User: The target is the magnesium transporter MgtE N-terminal domain-containing protein from Vibrio parahaemolyticus, and the binder is a 63-residue minibinder.
Target sequence: MMIDSSQLQINRKVPHLLAEIIKAIESTEDLSFLKDYQEAQIANILESVNIAYRKRVIEAVPPEKYWTVLNLLRYDTAKHIHQSLNKELQHERLAYITDSELIIFADFLPTEFVDEYLIDQSEESVAHIQQALSYEITKWGDMPSRIF
Starting binder sequence: NERRRRRLRRRIKILYFIGRRRAARRGDEELEEIANRLYEAAMENDDDAAAEELLQELLERMN

Backbone model:
């Protein structure tokens, strides 16, 4: 139930925003107007647009909103988008990652970045990260085998 | 259950580095070996059963 009501409100605006994005891309106009939209609206657009447009859209998202937007996407979509950025743009956005986002996205983050991130953490912060990971593991361990 | 396995593996990636750092700080070679075997089982061998067992050992020894 986390986003049902919010998703309905967001979806009401998605066709309009999608049309504006397509027009801007085809007219070689910038997408700076995206800064005025909520992360959830942007995420819905990214799931909806032609894959060729995703890079242009995500590059126009302010770097401080990047991980929040990615966290609203399907995993495969988020991974593909991140990997589509050049290394400079990836590095800039990594500066905004939080502990929770590091945990969520670790699989496709550079191994050396995860190592360096943890080096810079206090003992208290590392313990907090471990606790968050242990809670997630306990949840997995408590779940019965699924019948598919 | 591919989504469940992906979530498990990303958590193991982080716990591997935490375990390695604590092993170094404590001089605990067995903790280091457990962490290395966990990473290999999960990330290189896709052996989820071994990874889950080693994860339990890692968490117990890190405490």
């Amino acid at each position: 139930m986390m986003i049902d009501s919010s998703q309905l409100q967001i979806n009401r605006k998605v066709p309009h925003l999608l049309a504006e994005i397509i027009k801007a891309i085809e007219s070689t106009e910038d997408l700076s107007f995206l800064k005025d939209y909520q992360e959830a609206q942007i995420a819905n657009i990214l799931e909806s647009v032609n894959i060729a447009y995703r890079k242009r859209v995500i590059e126009a998202v302010p770097p401080e909103k990047y991980w929040t937007v990615l966290n609203l996407l399907r995993y495969d979509t988020a991974k593909h988008i991140h990997q589509s950025l050049n290394k400079e743009l990836q590095h800039e956005r990594l500066a905004y990652i939080t502990d929770s986002e590091l945990i969520i996205f670790a699989d496709f983050l550079p191994t050396e970045f995860v190592d360096e991130y943890l080096i810079d953490q206090s003992e208290e912060s590392v313990a907090h990260i471990q606790q968050a990971l242990s809670y997630e593991i306990t949840k997995w361990g408590d779940m019965p085998s699924r019948i598919f | 259950n591919e989504r469940r396995r992906r979530r498990l593996r990303r958590r193991i990636k982080i716990l591997y580095f935490i375990g390695r750092r604590r092993a170094a700080r404590r001089g605990d070679e067995e903790l280091e070996e457990i962490a290395n075997r966990l990473y290999e089982a999960a990330m290189e061998n896709d052996d989820d059963a071994a990874a889950e067992e080693l994860l339990q050992e890692l968490l117990e020894r890190m405490n």
Everything said here about structure or binding, outcomes included, comes from computation; none of it has been measured. Trial 1 is Y16R/M43W. Y16 is on the binder's helix 1 and M43 on its helix 2, and neither has a steady contact with the target. What would you expect the pair to do to the strength of binding, if anything?

Model: Probably strengthen it; the prediction favors the pair, which becomes the template. R16 now forms a salt bridge with target D115, a sensible match of opposite charges. W43 still touches nothing steadily, and the whole pose shifts, so the gain can't be assigned to either mutation.

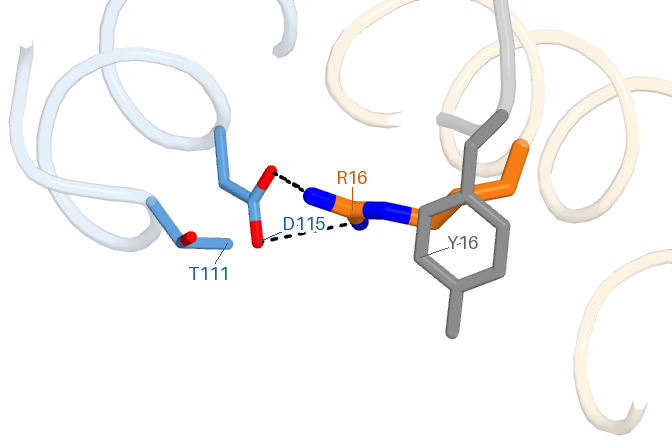
Close-up of Y16R, with the old side chain in gray, the new one in orange and target residues T111 and D115 in blue. Only one of the repeated predictions is pictured each time, with dashes for its possible hydrogen bonds; the discussion ignores those that don't recur across predictions.

User: Trial 2 is Q56I. Q56 sits on helix 3 of the binder without a steady target contact. Is the variant predicted to be an improvement on the template?

Model: Yes, an improvement by prediction, and I56 is carried forward. The new side chain nestles against target M143, P144, R146 and I147. Isoleucine probably suits this mostly nonpolar patch better than polar glutamine does.

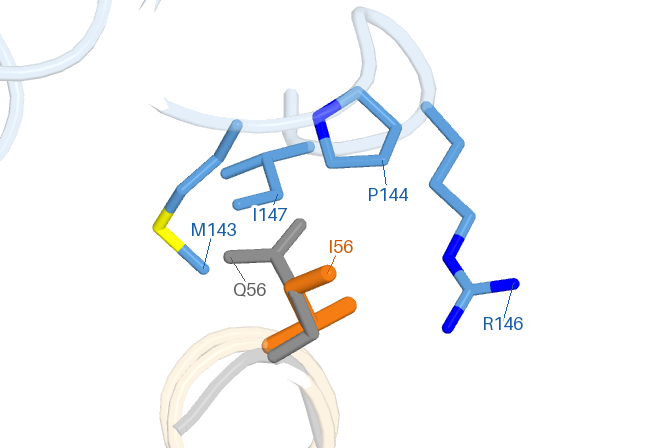
Close-up of Q56I beside target residues M143, P144, R146 and I147.

User: Trial 3 is R7Q, on helix 1. R7 lies against target W140 and forms a salt bridge with target D142. What does the mutation do to binding?

Model: It is predicted to leave binding about unchanged, so the template stays as it is. Q7 keeps only a slight contact with D142. Binder R4 also reaches D142, through a hydrogen bond to its backbone, which may be why losing R7's charge costs so little.

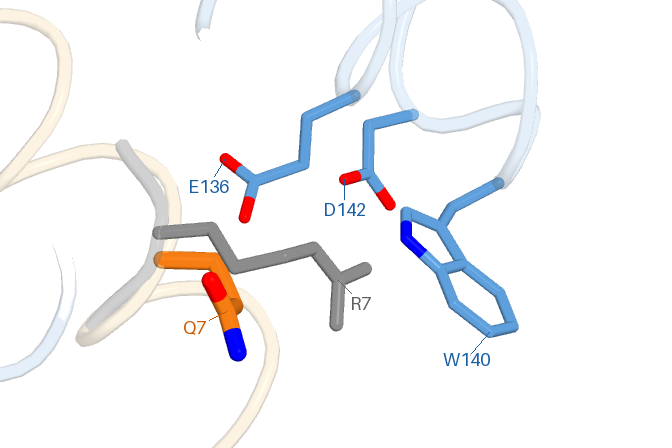
Close-up of R7Q with target residues E136, W140 and D142.

User: Trial 4 is L55R/M62Q, both on helix 3. L55 sits against target M143, and M62 against target Q130. Does this variant gain or lose affinity?

Model: It is predicted to lose a great deal, and the template is kept. The model can't place the variant reliably, so there are no new contacts to read. Both mutations replace a nonpolar side chain with a polar or charged one, which may be the trouble, but the pair doesn't show which matters more.

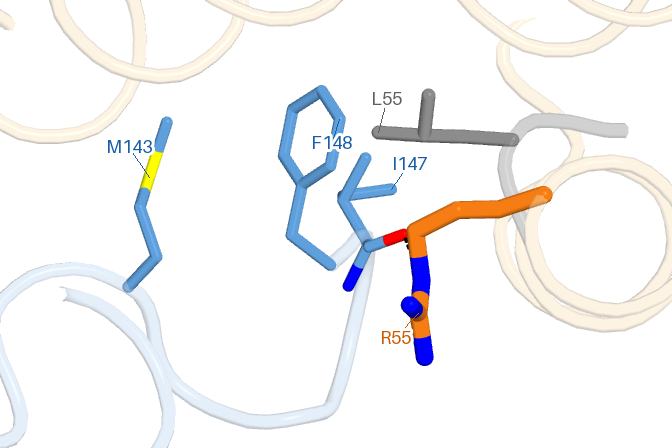
Close-up of L55R with target residues M143, I147 and F148.

User: Trial 5 is R10Y/F17E, on helix 1. R10 hydrogen-bonds to the backbone of target I103, lies along A106 and D107, and forms a salt bridge with E136. F17 rests against target D115, L118 and I119. What would you expect this to do to the strength of binding?

Model: Probably weaken it severely, according to the prediction; the template stands. Again the variant has no reliable placement. Y10 gives up the positive charge facing E136, while E17 brings a negative charge to the neighborhood of D115. Either could hurt, and this trial can't separate them.

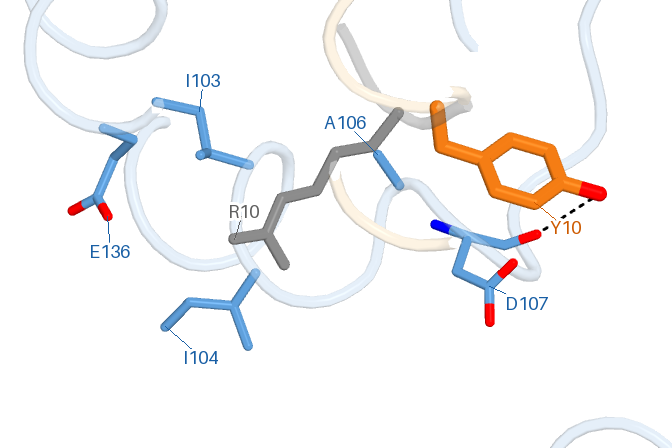
Close-up of R10Y with target residues I103, I104, A106, D107 and E136.

User: Trial 6 is R9K/F17L. R9 makes only a glancing contact with target D107, and F17 has the same neighbors as before: D115, L118 and I119. Is this predicted to be better than the template?

Model: No, it is predicted to be a large step backward, and the template remains. K9 has no steady contact, and L17 turns to target T111 and V114 instead. Binder R10 also loses its hydrogen bond to I103 and its salt bridge with E136. That loss may explain much of the drop, though which mutation causes it is unclear.

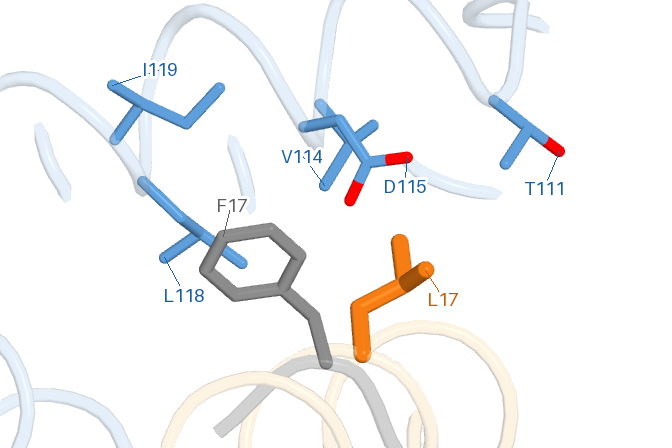
Close-up of F17L with target residues T111, V114, D115, L118 and I119.

User: Trial 7 is I14K, a single change on helix 1. I14 sits among target I103, A106 and L133. What does the lysine do to binding?

Model: It is predicted to impair binding badly, so I14 stays in the template. The model finds no dependable placement for the variant. The likely reason is that a charged side chain is poorly suited to such nonpolar surroundings.

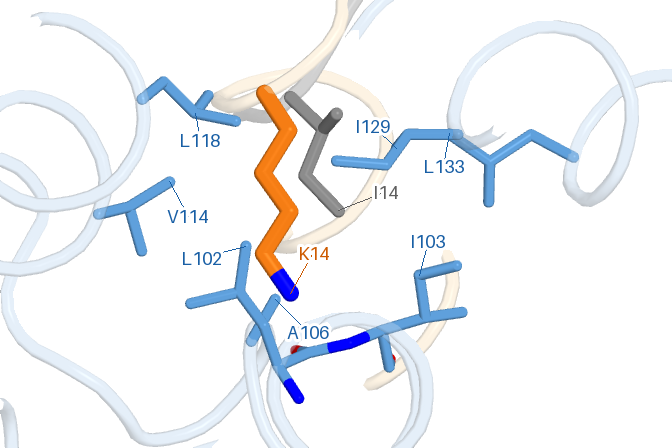
Close-up of I14K, the variant laid onto the earlier design's pose, with target residues L102, I103, A106, V114, L118, I129 and L133.

User: Trial 8 is R9Q/I56L. R9 still only grazes target D107, while I56 is the residue lying against M143, P144, R146 and I147. Does the variant gain or lose affinity?

Model: Neither, by prediction: affinity is about the same, and the template doesn't change. Q9 now rests against D107, but L56 keeps only a faint contact with I147, and binder Y39 loses a hydrogen bond to target T111. On contacts alone one might expect a loss, so they don't explain the level result.

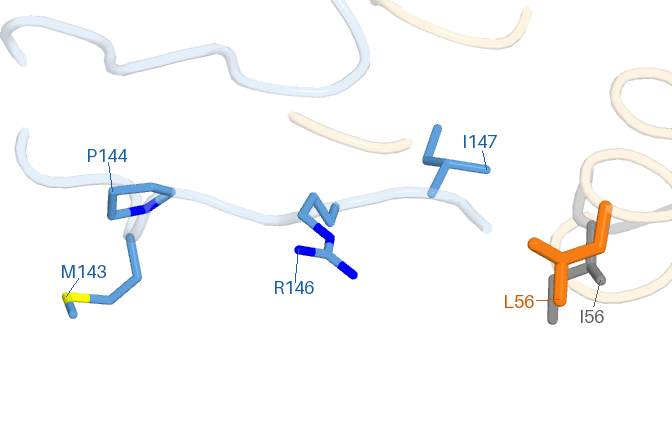
Close-up of I56L with target residues M143, P144, R146 and I147.

User: Trial 9 is R10F, alone. R10 has its hydrogen bond to the I103 backbone, its contacts with A106 and D107, and its salt bridge with E136. What would you expect the swap to do?

Model: Probably weaken binding greatly, as predicted; R10 is retained in the template. No reliable placement emerges for F10. Phenylalanine can supply neither the charge for E136 nor the hydrogen bond to I103, which is the probable cause.

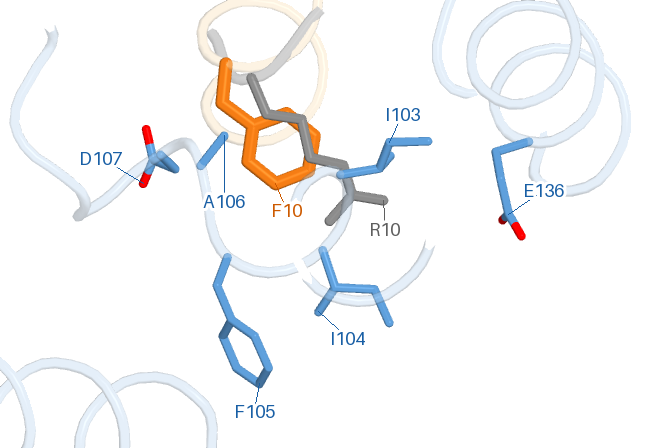
Close-up of R10F with target residues I103, I104, F105, A106, D107 and E136.

User: Trial 10 is R7N, returning to the arginine that lies against target W140 and pairs with D142. Is it predicted to improve on the template?

Model: No, it is predicted to be roughly equal, and the template is unchanged. N7 keeps just a slight contact with D142, much as Q7 did. Two uncharged replacements now give the same answer, suggesting that R7's contacts are helpful at most, not essential.

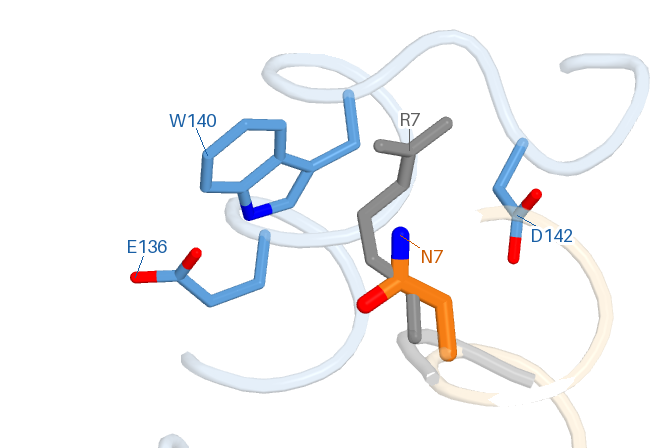
Close-up of R7N with target residues E136, W140 and D142.

User: Trial 11 is R11Y, also on helix 1. R11 lies against target E136, I137 and D142 and forms salt bridges with both acids. What does tyrosine do to binding here?

Model: It is predicted to enhance binding, and Y11 joins the template. Y11 touches L133, E136, I137 and D142, and hydrogen-bonds to D142. Tyrosine probably works because its ring suits nonpolar L133 and I137 while its hydroxyl still offers D142 a polar partner.

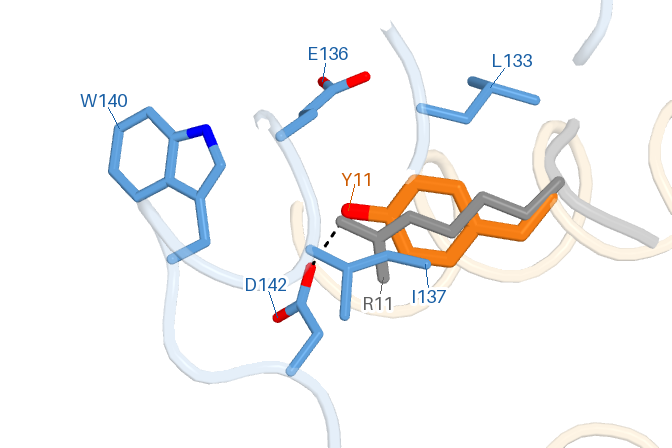
Close-up of R11Y with target residues L133, E136, I137, W140 and D142.

User: Trial 12 is I14T/R16N. I14 sits against target I103, A106 and L133, and R16 has its salt bridge with D115. Does the variant gain or lose affinity?

Model: It is predicted to lose affinity heavily, so the template holds. The placement is unreliable once more. Threonine is smaller and more polar than isoleucine, which may leave the nonpolar site poorly filled, but N16 also gives up a charge, so the blame can't be divided.

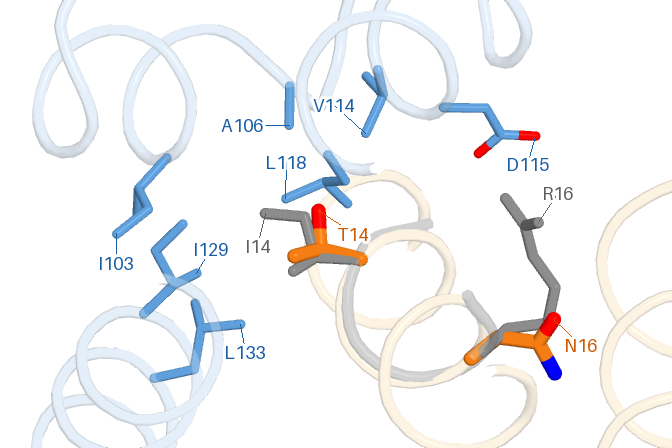
Close-up of I14T/R16N, the variant laid onto the earlier design's pose, with target residues I103, A106, V114, D115, L118, I129 and L133.

User: Trial 13 is F17P/L59V. F17, within helix 1, lies against target D115, L118 and I119; L59, on helix 3, touches M143 and I147. What would you expect this pair to do to the strength of binding?

Model: Probably strengthen it; the variant is predicted to be better and becomes the template. P17 keeps D115 and L118, while V59 touches I147 and F148. Binder K13 gains contacts with A106 and T111, yet R16 loses its salt bridge with D115. Proline often disturbs helices, so this is a surprise the contacts don't settle, and the credit stays shared.

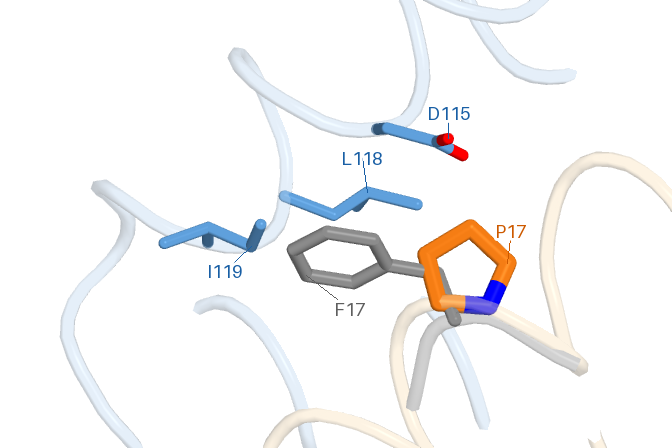
Close-up of F17P with target residues D115, L118 and I119.

User: Trial 14 is K13I, on helix 1. K13 hydrogen-bonds to the backbone of target A106, D107 and L109, and rests against A106 and T111. Is the variant predicted to beat the template?

Model: No, the two are predicted to be about equal, and K13 stays in the template. I13 contacts A106, D107 and V114, and binder R10 picks up a hydrogen bond to the I104 backbone. These gains may offset the hydrogen bonds lost with the lysine.

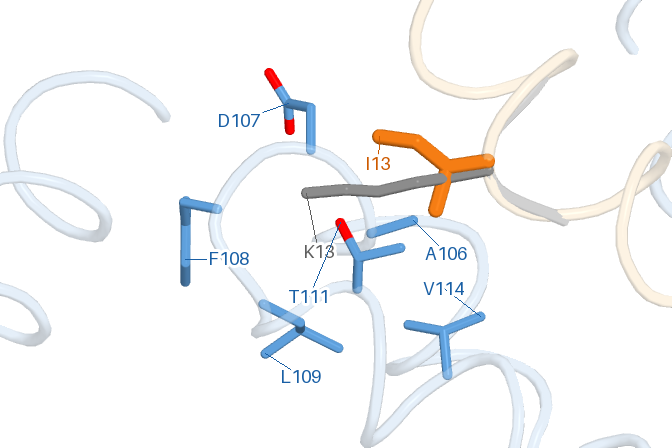
Close-up of K13I with target residues A106, D107, F108, L109, T111 and V114.

User: Trial 15 is L38A/E52K. L38, on helix 2, has no steady target contact, and E52, on helix 3, only brushes D142. What does the pair do to binding?

Model: It is predicted to leave binding about as it was, with the template unchanged. A38 touches nothing steadily, and K52 still just brushes D142. Neither position seems to carry much of the interface, which fits the flat result.

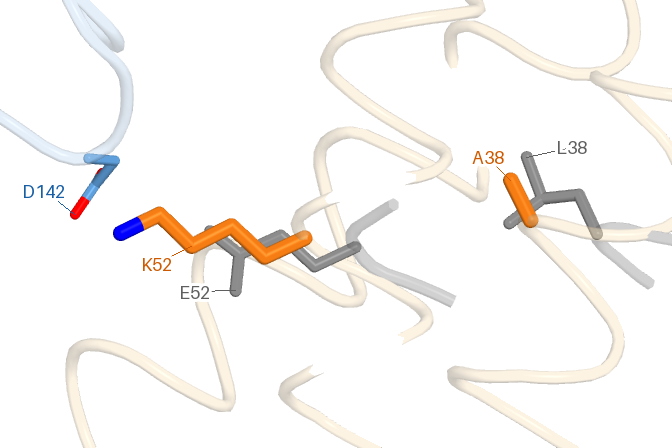
Close-up of L38A/E52K with target residue D142.

User: Trial 16 is L55D, testing position 55 by itself. L55 sits against target M143. Does the variant gain or lose affinity?

Model: It is predicted to lose affinity by a wide margin, and L55 remains in the template. D55 has no steady contact, and binder R4 and Y11 both lose polar contacts with target D142. A charged side chain is probably a poor replacement for a nonpolar one beside M143.

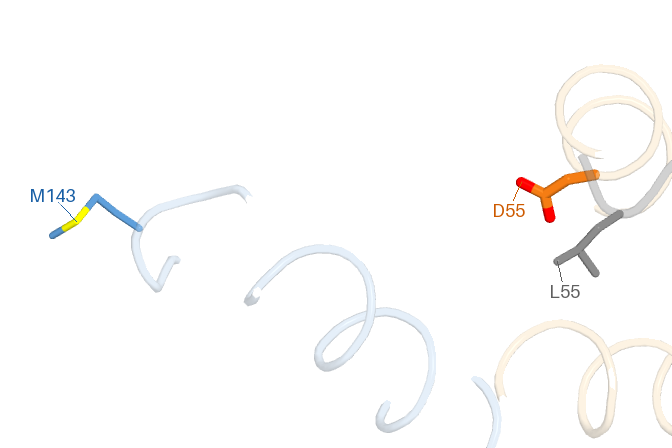
Close-up of L55D with target residue M143.

User: Trial 17 is R10Q. R10 hydrogen-bonds to the I103 backbone, touches A106 and pairs with E136. What would you expect glutamine to do?

Model: Probably weaken binding: the prediction is plainly worse, and the template stays. Q10 keeps the hydrogen bond to I103 and touches L133, but the salt bridge with E136 is gone, as is Y11's hydrogen bond to D142. The missing charge is the likeliest reason.

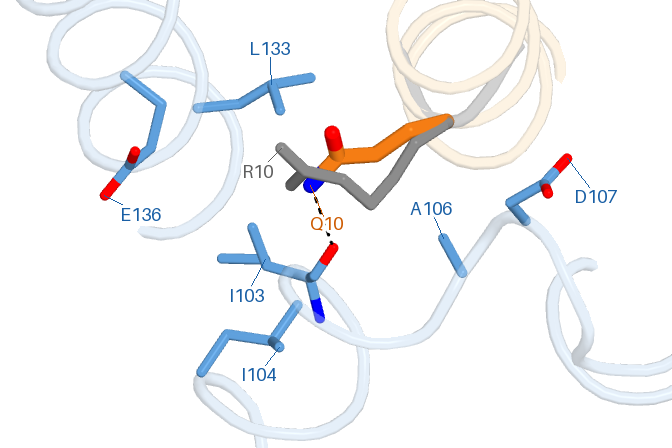
Close-up of R10Q with target residues I103, I104, A106, D107, L133 and E136.

User: Which design finishes as the best, then?

Model: The template set by trial 13. It carries Y16R, M43W, Q56I, R11Y, F17P and L59V, and is predicted to bind far better than the starting design.
Final binder sequence: NERRRRRLRRYIKILRPIGRRRAARRGDEELEEIANRLYEAAWENDDDAAAEELLIELVERMN

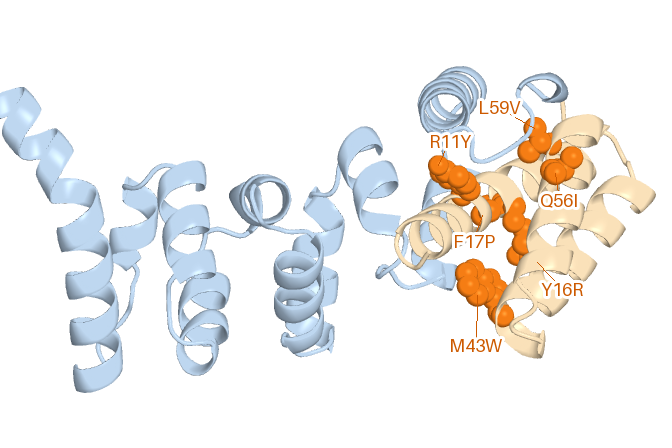
The whole final complex, with the target in pale blue, the binder in pale orange and the side chains that differ from the start as orange spheres.

User: What does this target want from a binder?

Model: The predictions favor a helix 1 that combines charge with nonpolar contact. Position 10 wants arginine, which reaches both the I103 backbone and E136; phenylalanine and glutamine each fail there alone. Position 14 wants a nonpolar side chain such as isoleucine among I103, A106 and L133; lysine alone is very costly. Position 11 favors tyrosine, which serves L133, I137 and D142 together.

On helix 3, position 55 should stay nonpolar beside M143, and aspartate there is to be avoided. Isoleucine at 56 helps against M143, P144 and I147, though leucine, tried alongside R9Q, comes out level.

Other positions are more forgiving or less certain. Position 7 tolerates glutamine or asparagine, and 13 tolerates isoleucine. At 17, proline succeeds only in company with L59V, while glutamate and leucine appear only in losing pairs, so its preference remains unsettled. So does that of position 16, where arginine arrives in a winning pair but loses its D115 salt bridge in the final design.